The site on ferrous iron transport protein A from Propionibacteriaceae poses a mixed chemical problem. Positively charged arginines lie near hydrophobic leucines and a strand with an accessible backbone and a glutamate, and a nanobody must fit against all of them. The structures and outcomes here come from a structure prediction model, with no binding measured.

Target sequence: MDTPLLLTGVHPDHTTARRLASLGLRRGSRIELVQRLAGGGRIVSVAGGRVAVDAAVLRELSAEVAA

Starting nanobody: QVQLQESGGGLVQAGGSLRLSCAVSGITVSDLDVYWYRQAPGKQRELVAIITVEGMTVYADSAKGRFTISRDNTKNTVYLQMDNLKPEDTAVYYCNADDGLTEYWGQGTQVTVSS

Modelled complex:
Amino acid sequence: MDTPLLLTGVHPDHTTARRLASLGLRRGSRIELVQRLAGGGRIVSVAGGRVAVDAAVLRELSAEVAA
Amino acid sequence: QVQLQESGGGLVQAGGSLRLSCAVSGITVSDLDVYWYRQAPGKQRELVAIITVEGMTVYADSAKGRFTISRDNTKNTVYLQMDNLKPEDTAVYYCNADDGLTEYWGQGTQVTVSS
């Protein structure tokens, strides 16, 4: 899936949210879900690179369709 | 063979509700990223909502707060609950899905919202 998304929420747990932010995944980030991974999860494209994100984390993200 | 069958469209008064269904056959629905699109006459098709394999839900600005996408794995079906409908929501609604390799489309279902 290459639909551009805008993150509006990252994770309810503060420690997890800080880890995701250090990888560029924060509220206001523009992302794309680039590639499904075998065994679950995805490669996420975000400004500055690509990040592997597991399925449990993806489920907790909140996003809108970016224009 | 994989098929997507939309249903639940129809005529509704403004302020009303409809629930659209996308019944999936030939593949397990939880293996799909599923999209709802809509297209009004003379306009470009627009994305309305997404539910991903992981269960992440995403909404277009026009749908946020009024529409809810959900998945029922026991019925192999994805739903779009549409509340507080407006005449601007009048369109053909399409279910679209991909399994990471192949993209699938339904035939569309007409939603007409009258004032």

Numbering runs sequentially along each chain rather than by an antibody scheme. Target residues are labelled as such; all others are the binder's. Each variant is compared with the working design, the best so far.

## Variant 1

In CDR2, Tyr59 makes a backbone-to-backbone hydrogen bond with target Val65. What is the verdict on Tyr59Arg?

Prediction: Beneficial, and the mutation is kept. Backbone bonds to target Ala63 form at positions 57 and 59, and Met56 gains contact with target Leu33 and Leu58. Leu47 leaves target Val65, and Lys64 loses its salt bridge to target Glu64. The longer strand pairing probably outweighs these losses.

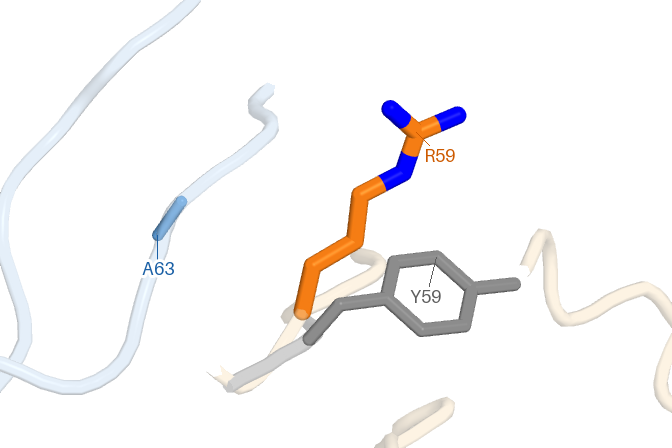
Tyr59Arg beside target Ala63, with the old side chain gray, the new one orange and the target blue. Dashes in these pictures mark polar contacts in a single prediction; a bond that most other predictions lack is treated as absent in the text.

## Variant 2

Thr28 in CDR1 has no lasting contact, Thr57 in CDR2 pairs with the backbone of target Ala63, and the backbone of Asp99 in CDR3 bonds to target Arg36. What would you anticipate from Thr28Ser, Thr57Pro and Asp99Ser together?

Prediction: An improvement, and all three carry forward. Both backbone bonds persist, and Pro57 rests against target Ser62. Asp61 no longer sits near the like-charged target Glu64, while Asp98 loses its salt bridge to target Arg36. This variant alone cannot assign the credit.

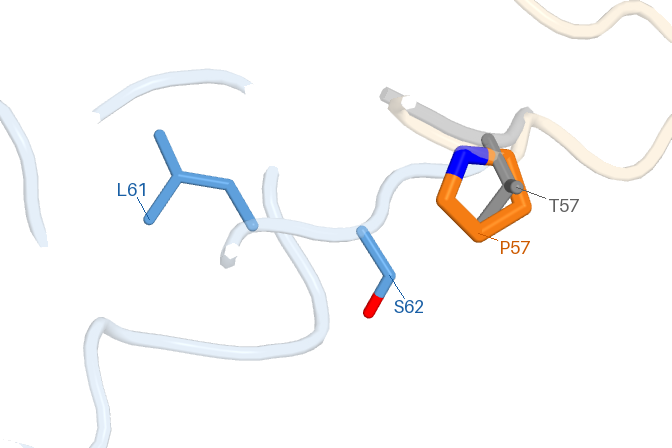
Thr57Pro beside target Leu61 and Ser62.

## Variant 3

Pro57 touches target Ser62 and bonds to target Ala63. Does reversing it with Pro57Thr favour binding or disfavour it?

Prediction: Disfavours it, so proline stays. The backbone bond survives, but the packing goes and Asp61 again approaches target Glu64. Proline's ring may both supply contact and steady the backbone.

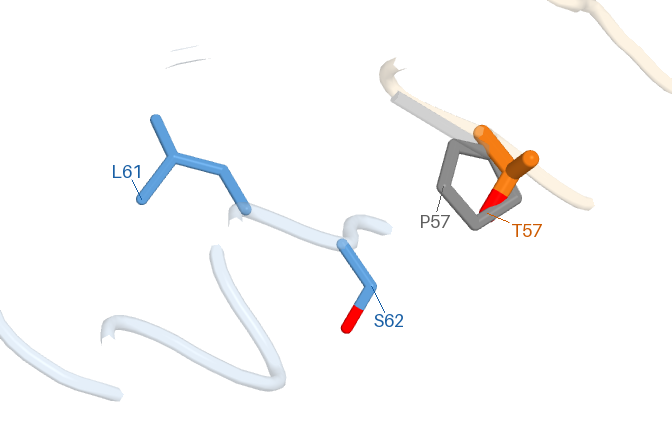
Pro57Thr beside target Leu61 and Ser62.

## Variant 4

In CDR2, Val53 grazes target Arg36 and Arg42, and Gly55 grazes target Arg59. Ser99 bonds through its backbone to target Arg36. How do Val53Tyr, Gly55Gln and Ser99Asp affect affinity?

Prediction: Affinity decreases. Tyr53 lies against target Arg36, Gly40 and Arg42 and bonds to the backbone of target Gly41, while Gln55 adds little. Asp98 regains its salt bridge, but position 99 loses its bond. The contacts do not single out a cause.

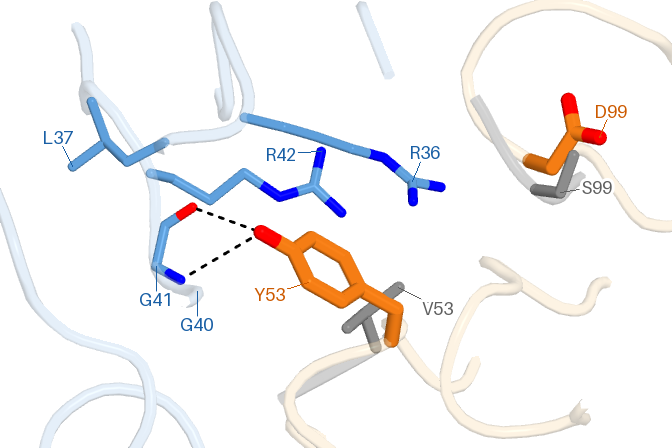
Val53Tyr and Ser99Asp around target Arg36, Gly40, Gly41 and Arg42.

## Variant 5

Val53 still only brushes target Arg36 and Arg42. What is the verdict on Val53Thr?

Prediction: Beneficial, and it joins the working design. Thr53 hydrogen-bonds to target Arg42. Exchanging a methyl for a hydroxyl plausibly gives the arginine a polar partner without adding bulk.

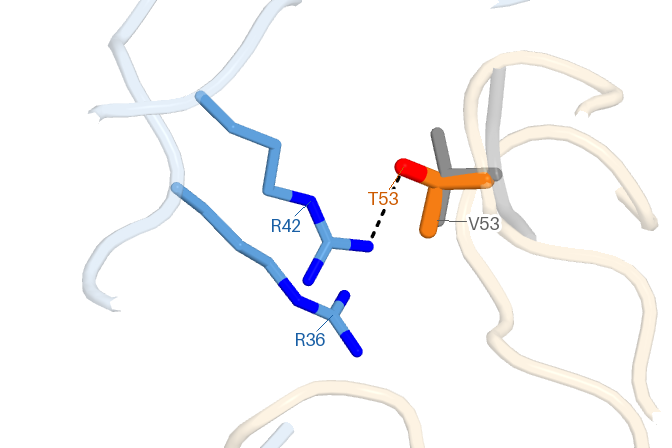
Val53Thr beside target Arg36 and Arg42.

## Variant 6

Asp31 in CDR1 bonds to target Arg36 through its backbone. If you tried Asp31Leu, what would you expect?

Prediction: Essentially no change, and Asp31 stays. Leucine keeps the same bond, which needs no particular side chain.

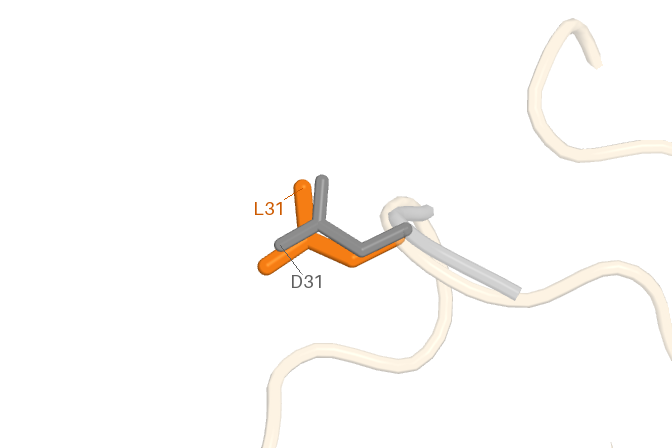
Asp31Leu, with no target residue near enough to draw.

## Variant 7

Ile50 in CDR2 sits against target Met1. Does Ile50Thr favour binding or disfavour it?

Prediction: Disfavours it. Threonine still touches the methionine, so no lost partner explains the decline. A smaller, more polar side chain may cover that hydrophobic neighbour less well.

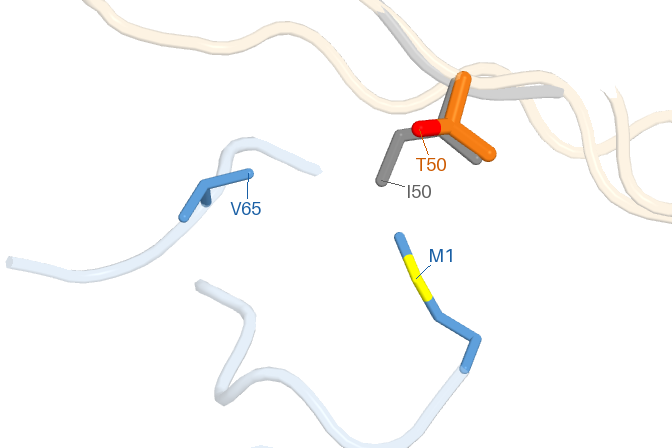
Ile50Thr with target Met1 and Val65.

## Variant 8

Asp33 in CDR1 forms salt bridges with target Arg36 and Arg42. What does Asp33Asn do to affinity?

Prediction: Affinity falls sharply. Asn33 keeps only a hydrogen bond to target Arg42. Although Thr53 now touches target Arg36, that arginine loses its bonds to the backbones of Asp31, Asp98 and Ser99. Asparagine is nearly aspartate's size, so the charge is probably what holds the arginine in place.

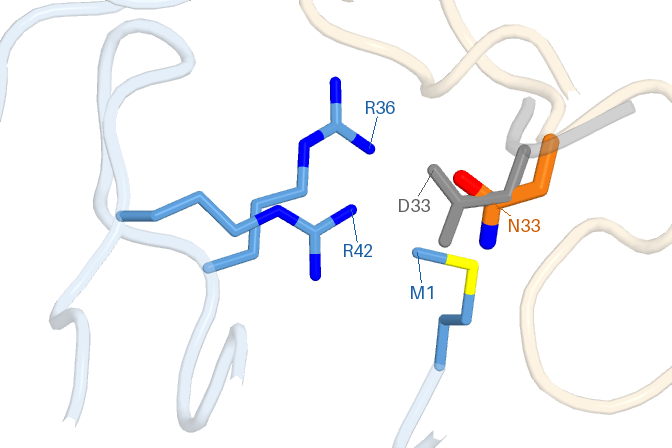
Asp33Asn with target Met1, Arg36 and Arg42.

## Variant 9

The binder's Arg59 pairs with the backbone of target Ala63 and Val65. What is the verdict on restoring tyrosine with Arg59Tyr?

Prediction: Detrimental. Both bonds remain, so pairing alone cannot explain arginine's advantage. Target Glu64 regains its salt bridge with Lys64 but also lies near Asp61 again. Arginine's positive charge may suit these acidic surroundings better.

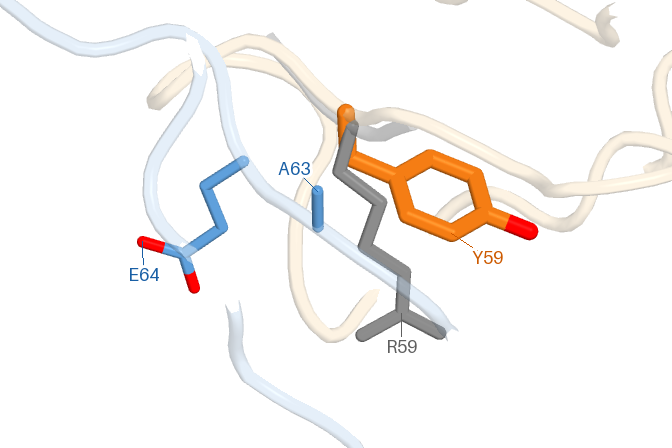
Arg59Tyr beside target Ala63 and Glu64.

## Variant 10

Asp33 bridges target Arg36 and Arg42. In CDR3, the Asp98 backbone bonds to target Arg36, which Gly100 just reaches. What would you anticipate from Asp33Asn, Asp98Ser and Gly100Val?

Prediction: A large decline. Both salt bridges and all three backbone bonds to target Arg36 disappear, and neither new CDR3 residue holds a contact. Asp33Asn alone causes similar damage, so the role of the other two is unclear.

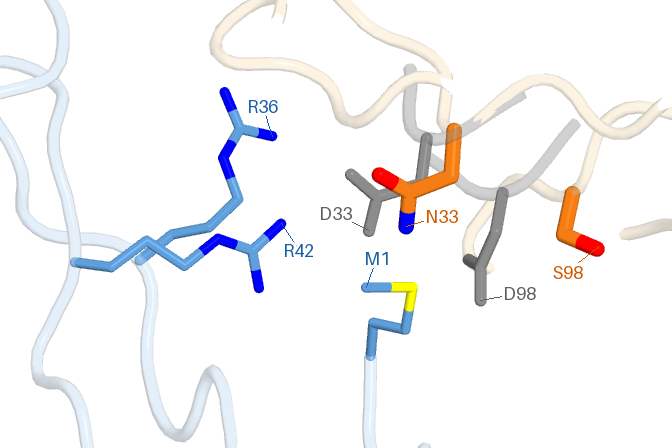
Asp33Asn and Asp98Ser with target Met1, Arg36 and Arg42.

## Variant 11

Met56 in CDR2 nestles among target Leu33, Leu58 and Leu61. Does Met56Tyr favour binding or disfavour it?

Prediction: Strongly disfavours it. The model cannot place the binder reliably, so the new contacts are unknown. Flexible methionine probably fits a hydrophobic recess that a rigid, hydroxyl-bearing ring cannot.

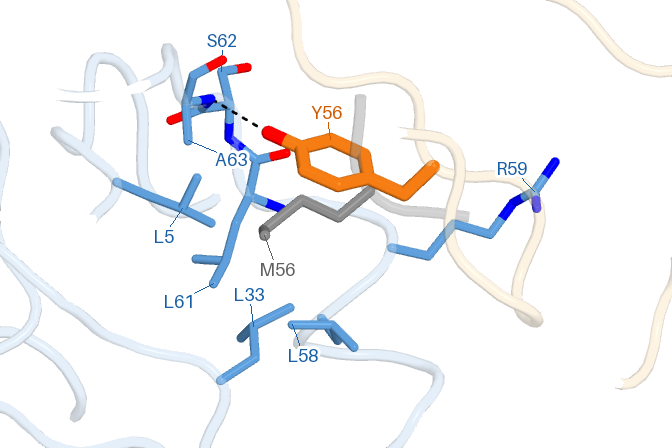
Met56Tyr among target Leu33, Leu58 and Leu61.

## Variant 12

Thr53 bonds to target Arg42, Met56 meets the target leucines, and the Asp98 backbone bonds to target Arg36. How does affinity respond to Thr53Asp, Met56His and Asp98Asn?

Prediction: It drops steeply, and no dependable binding arrangement emerges. A polar histidine among leucines is a plausible cause, but the three mutations cannot be separated.

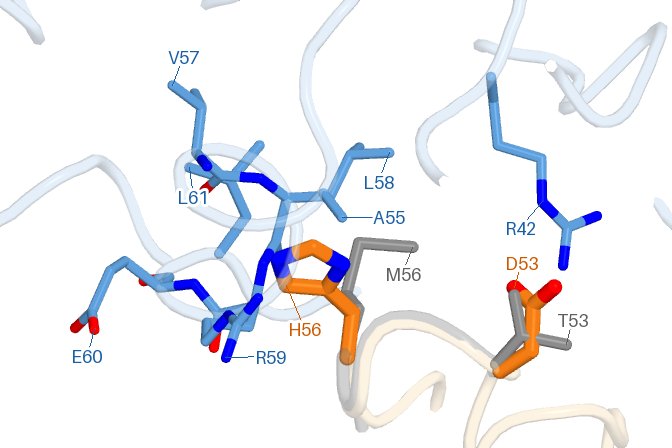
Met56His and Thr53Asp laid onto the working design's pose, near target Arg42, Leu58 and Leu61.

## Variant 13

Glu54 in CDR2 forms a salt bridge with target Arg42 and also lies against target Ala55 and Leu58. What is the verdict on Glu54Arg?

Prediction: Highly detrimental, leaving the binder's placement uncertain. Reversing the charge likely turns attraction to the target arginine into repulsion.

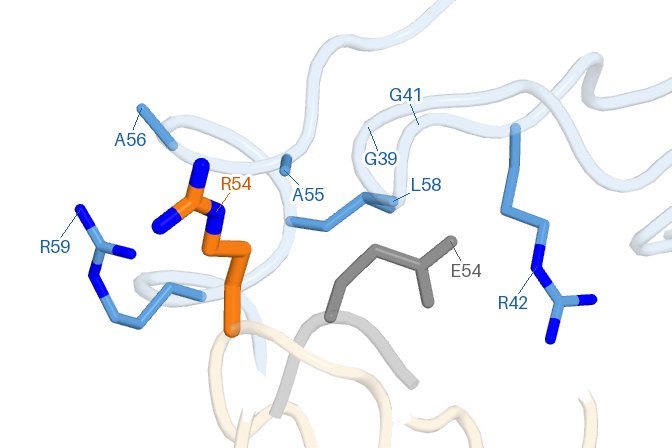
Glu54Arg near target Arg42, Ala55, Leu58 and Arg59.

## Variant 14

Asp33 pairs its charge with target Arg36 and Arg42. If you tried Asp33Tyr, what would you expect?

Prediction: A large decline. Tyr33 touches target Met1 and hydrogen-bonds to target Arg42, but both salt bridges and the three backbone bonds to target Arg36 vanish. Added packing apparently cannot replace the charge.

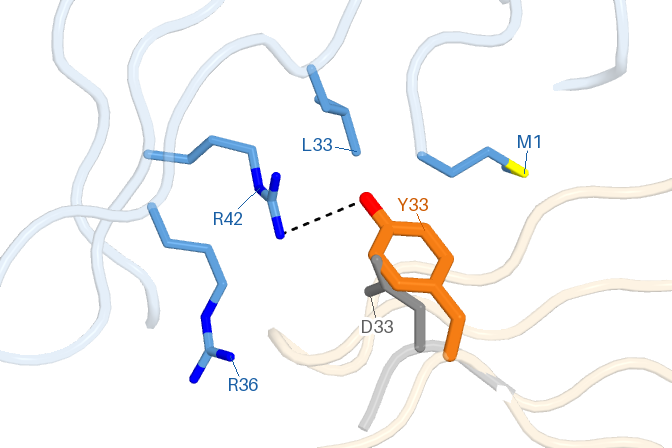
Asp33Tyr with target Met1, Leu33, Arg36 and Arg42.

## Variant 15

Gly55 makes only glancing contact with target Arg59. Does Gly55Leu favour binding or disfavour it?

Prediction: Strongly disfavours it. Leucine gains contact with that arginine, which does not explain the loss. Glycine may permit a CDR2 turn that larger residues strain.

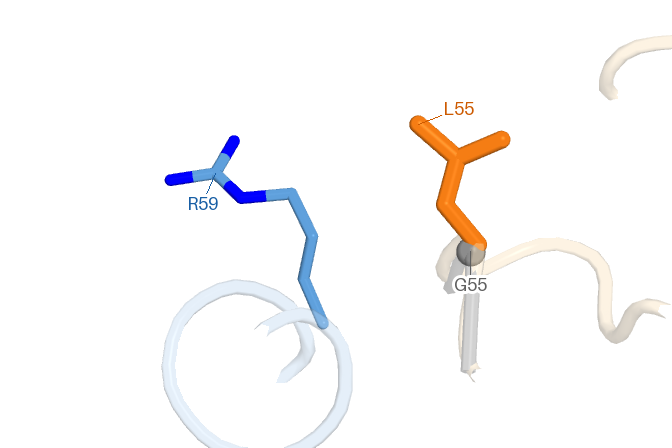
Gly55Leu beside target Arg59.

## Variant 16

Asp31 offers target Arg36 a backbone hydrogen bond. What effect does Asp31Gln have on affinity?

Prediction: None discernible, so Asp31 remains. The bond persists, as with leucine, suggesting that this side chain matters little.

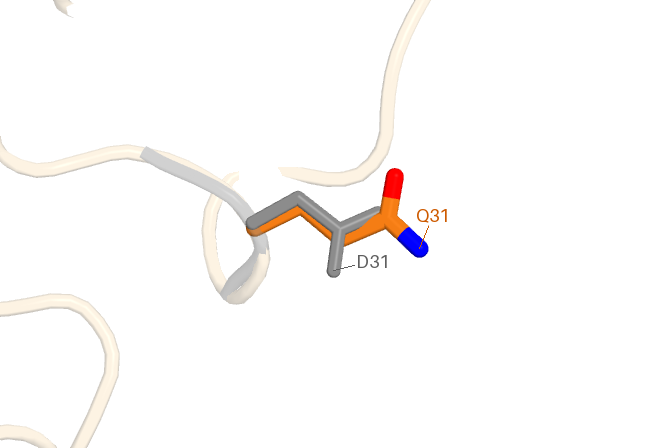
Asp31Gln, with no target residue close enough to show.

## Variant 17

Glu54 forms a salt bridge with target Arg42, while Pro57 and Arg59 run along the target strand. What is the verdict on Glu54Asp, Pro57Thr and Arg59Tyr?

Prediction: Highly detrimental. Asp54 keeps the salt bridge and adds a bond to the backbone of target Gly41, while contact with target Ser62 goes and Asp61 nears target Glu64. Each reversion is unfavourable alone, so the shorter acid's share is unknown.

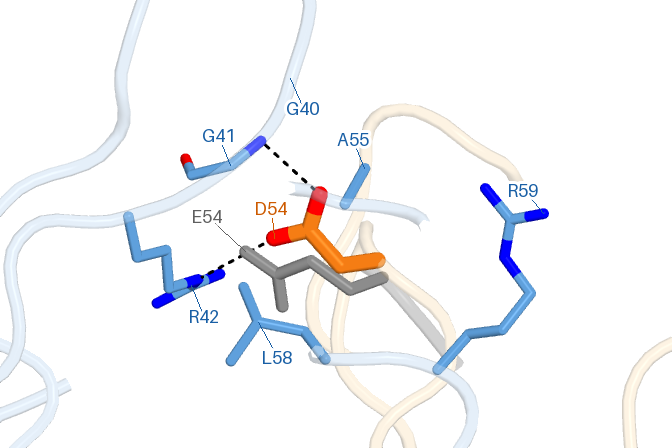
Glu54Asp with target Gly41, Arg42, Ala55 and Leu58.

## Variant 18

Asp33 bridges target Arg36 and Arg42, Thr53 bonds to the latter, and Pro57 touches target Ser62. What would you anticipate from Asp33Glu, Thr53Ala and Pro57Val?

Prediction: A decline. Glu33 bridges only target Arg42, Ala53 lacks the bonding hydroxyl, and Val57 keeps its backbone bond without proline's packing. Any of these losses could contribute.

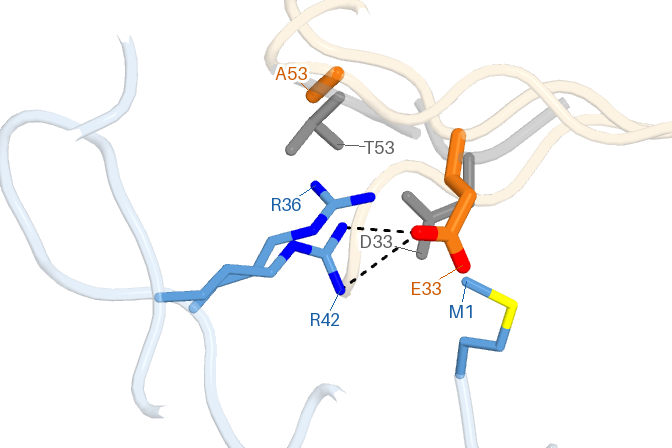
Asp33Glu and Thr53Ala with target Met1, Arg36 and Arg42.

## The resulting design

The best design is variant 5, carrying Thr28Ser, Val53Thr, Thr57Pro, Tyr59Arg and Asp99Ser. It is predicted to be far better than the starting nanobody, with a confidently modelled interface.

Final sequence: QVQLQESGGGLVQAGGSLRLSCAVSGISVSDLDVYWYRQAPGKQRELVAIITTEGMPVRADSAKGRFTISRDNTKNTVYLQMDNLKPEDTAVYYCNADSGLTEYWGQGTQVTVSS

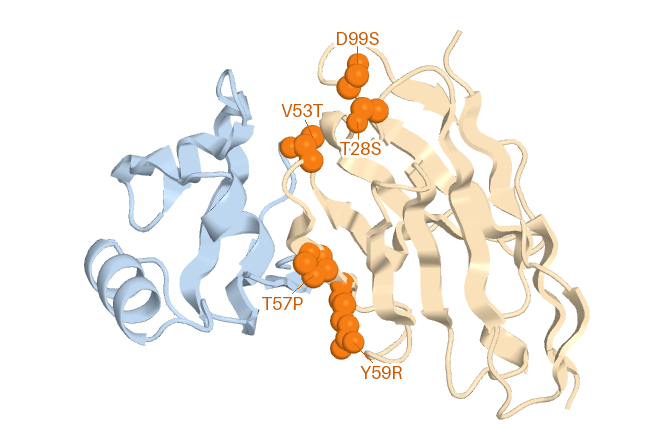
The final complex, with the target pale blue, the binder pale orange and the changed side chains as orange spheres.

## What this target wants

At target Arg36 and Arg42, the predictions favour negative charge and compact polar partners. Asp33 bridges both arginines, Glu54 and Thr53 engage target Arg42, and the backbones of residues 31, 98 and 99 bond to target Arg36. Position 31 tolerates both replacements tried.

On the hydrophobic surfaces, they favour flexible Met56 among the target leucines and nonpolar Ile50 against target Met1. Along the target strand, they favour Pro57 and Arg59, both paired through the backbone. Between them, Val58 touches target Leu5 and the strand, though no variant tests it.

The largest predicted penalties for single mutations come from removing the charge at 33, reversing it at 54, or putting a bulky side chain in place of Gly55 or an aromatic ring in place of Met56. Extra contact alone does not make up for such changes.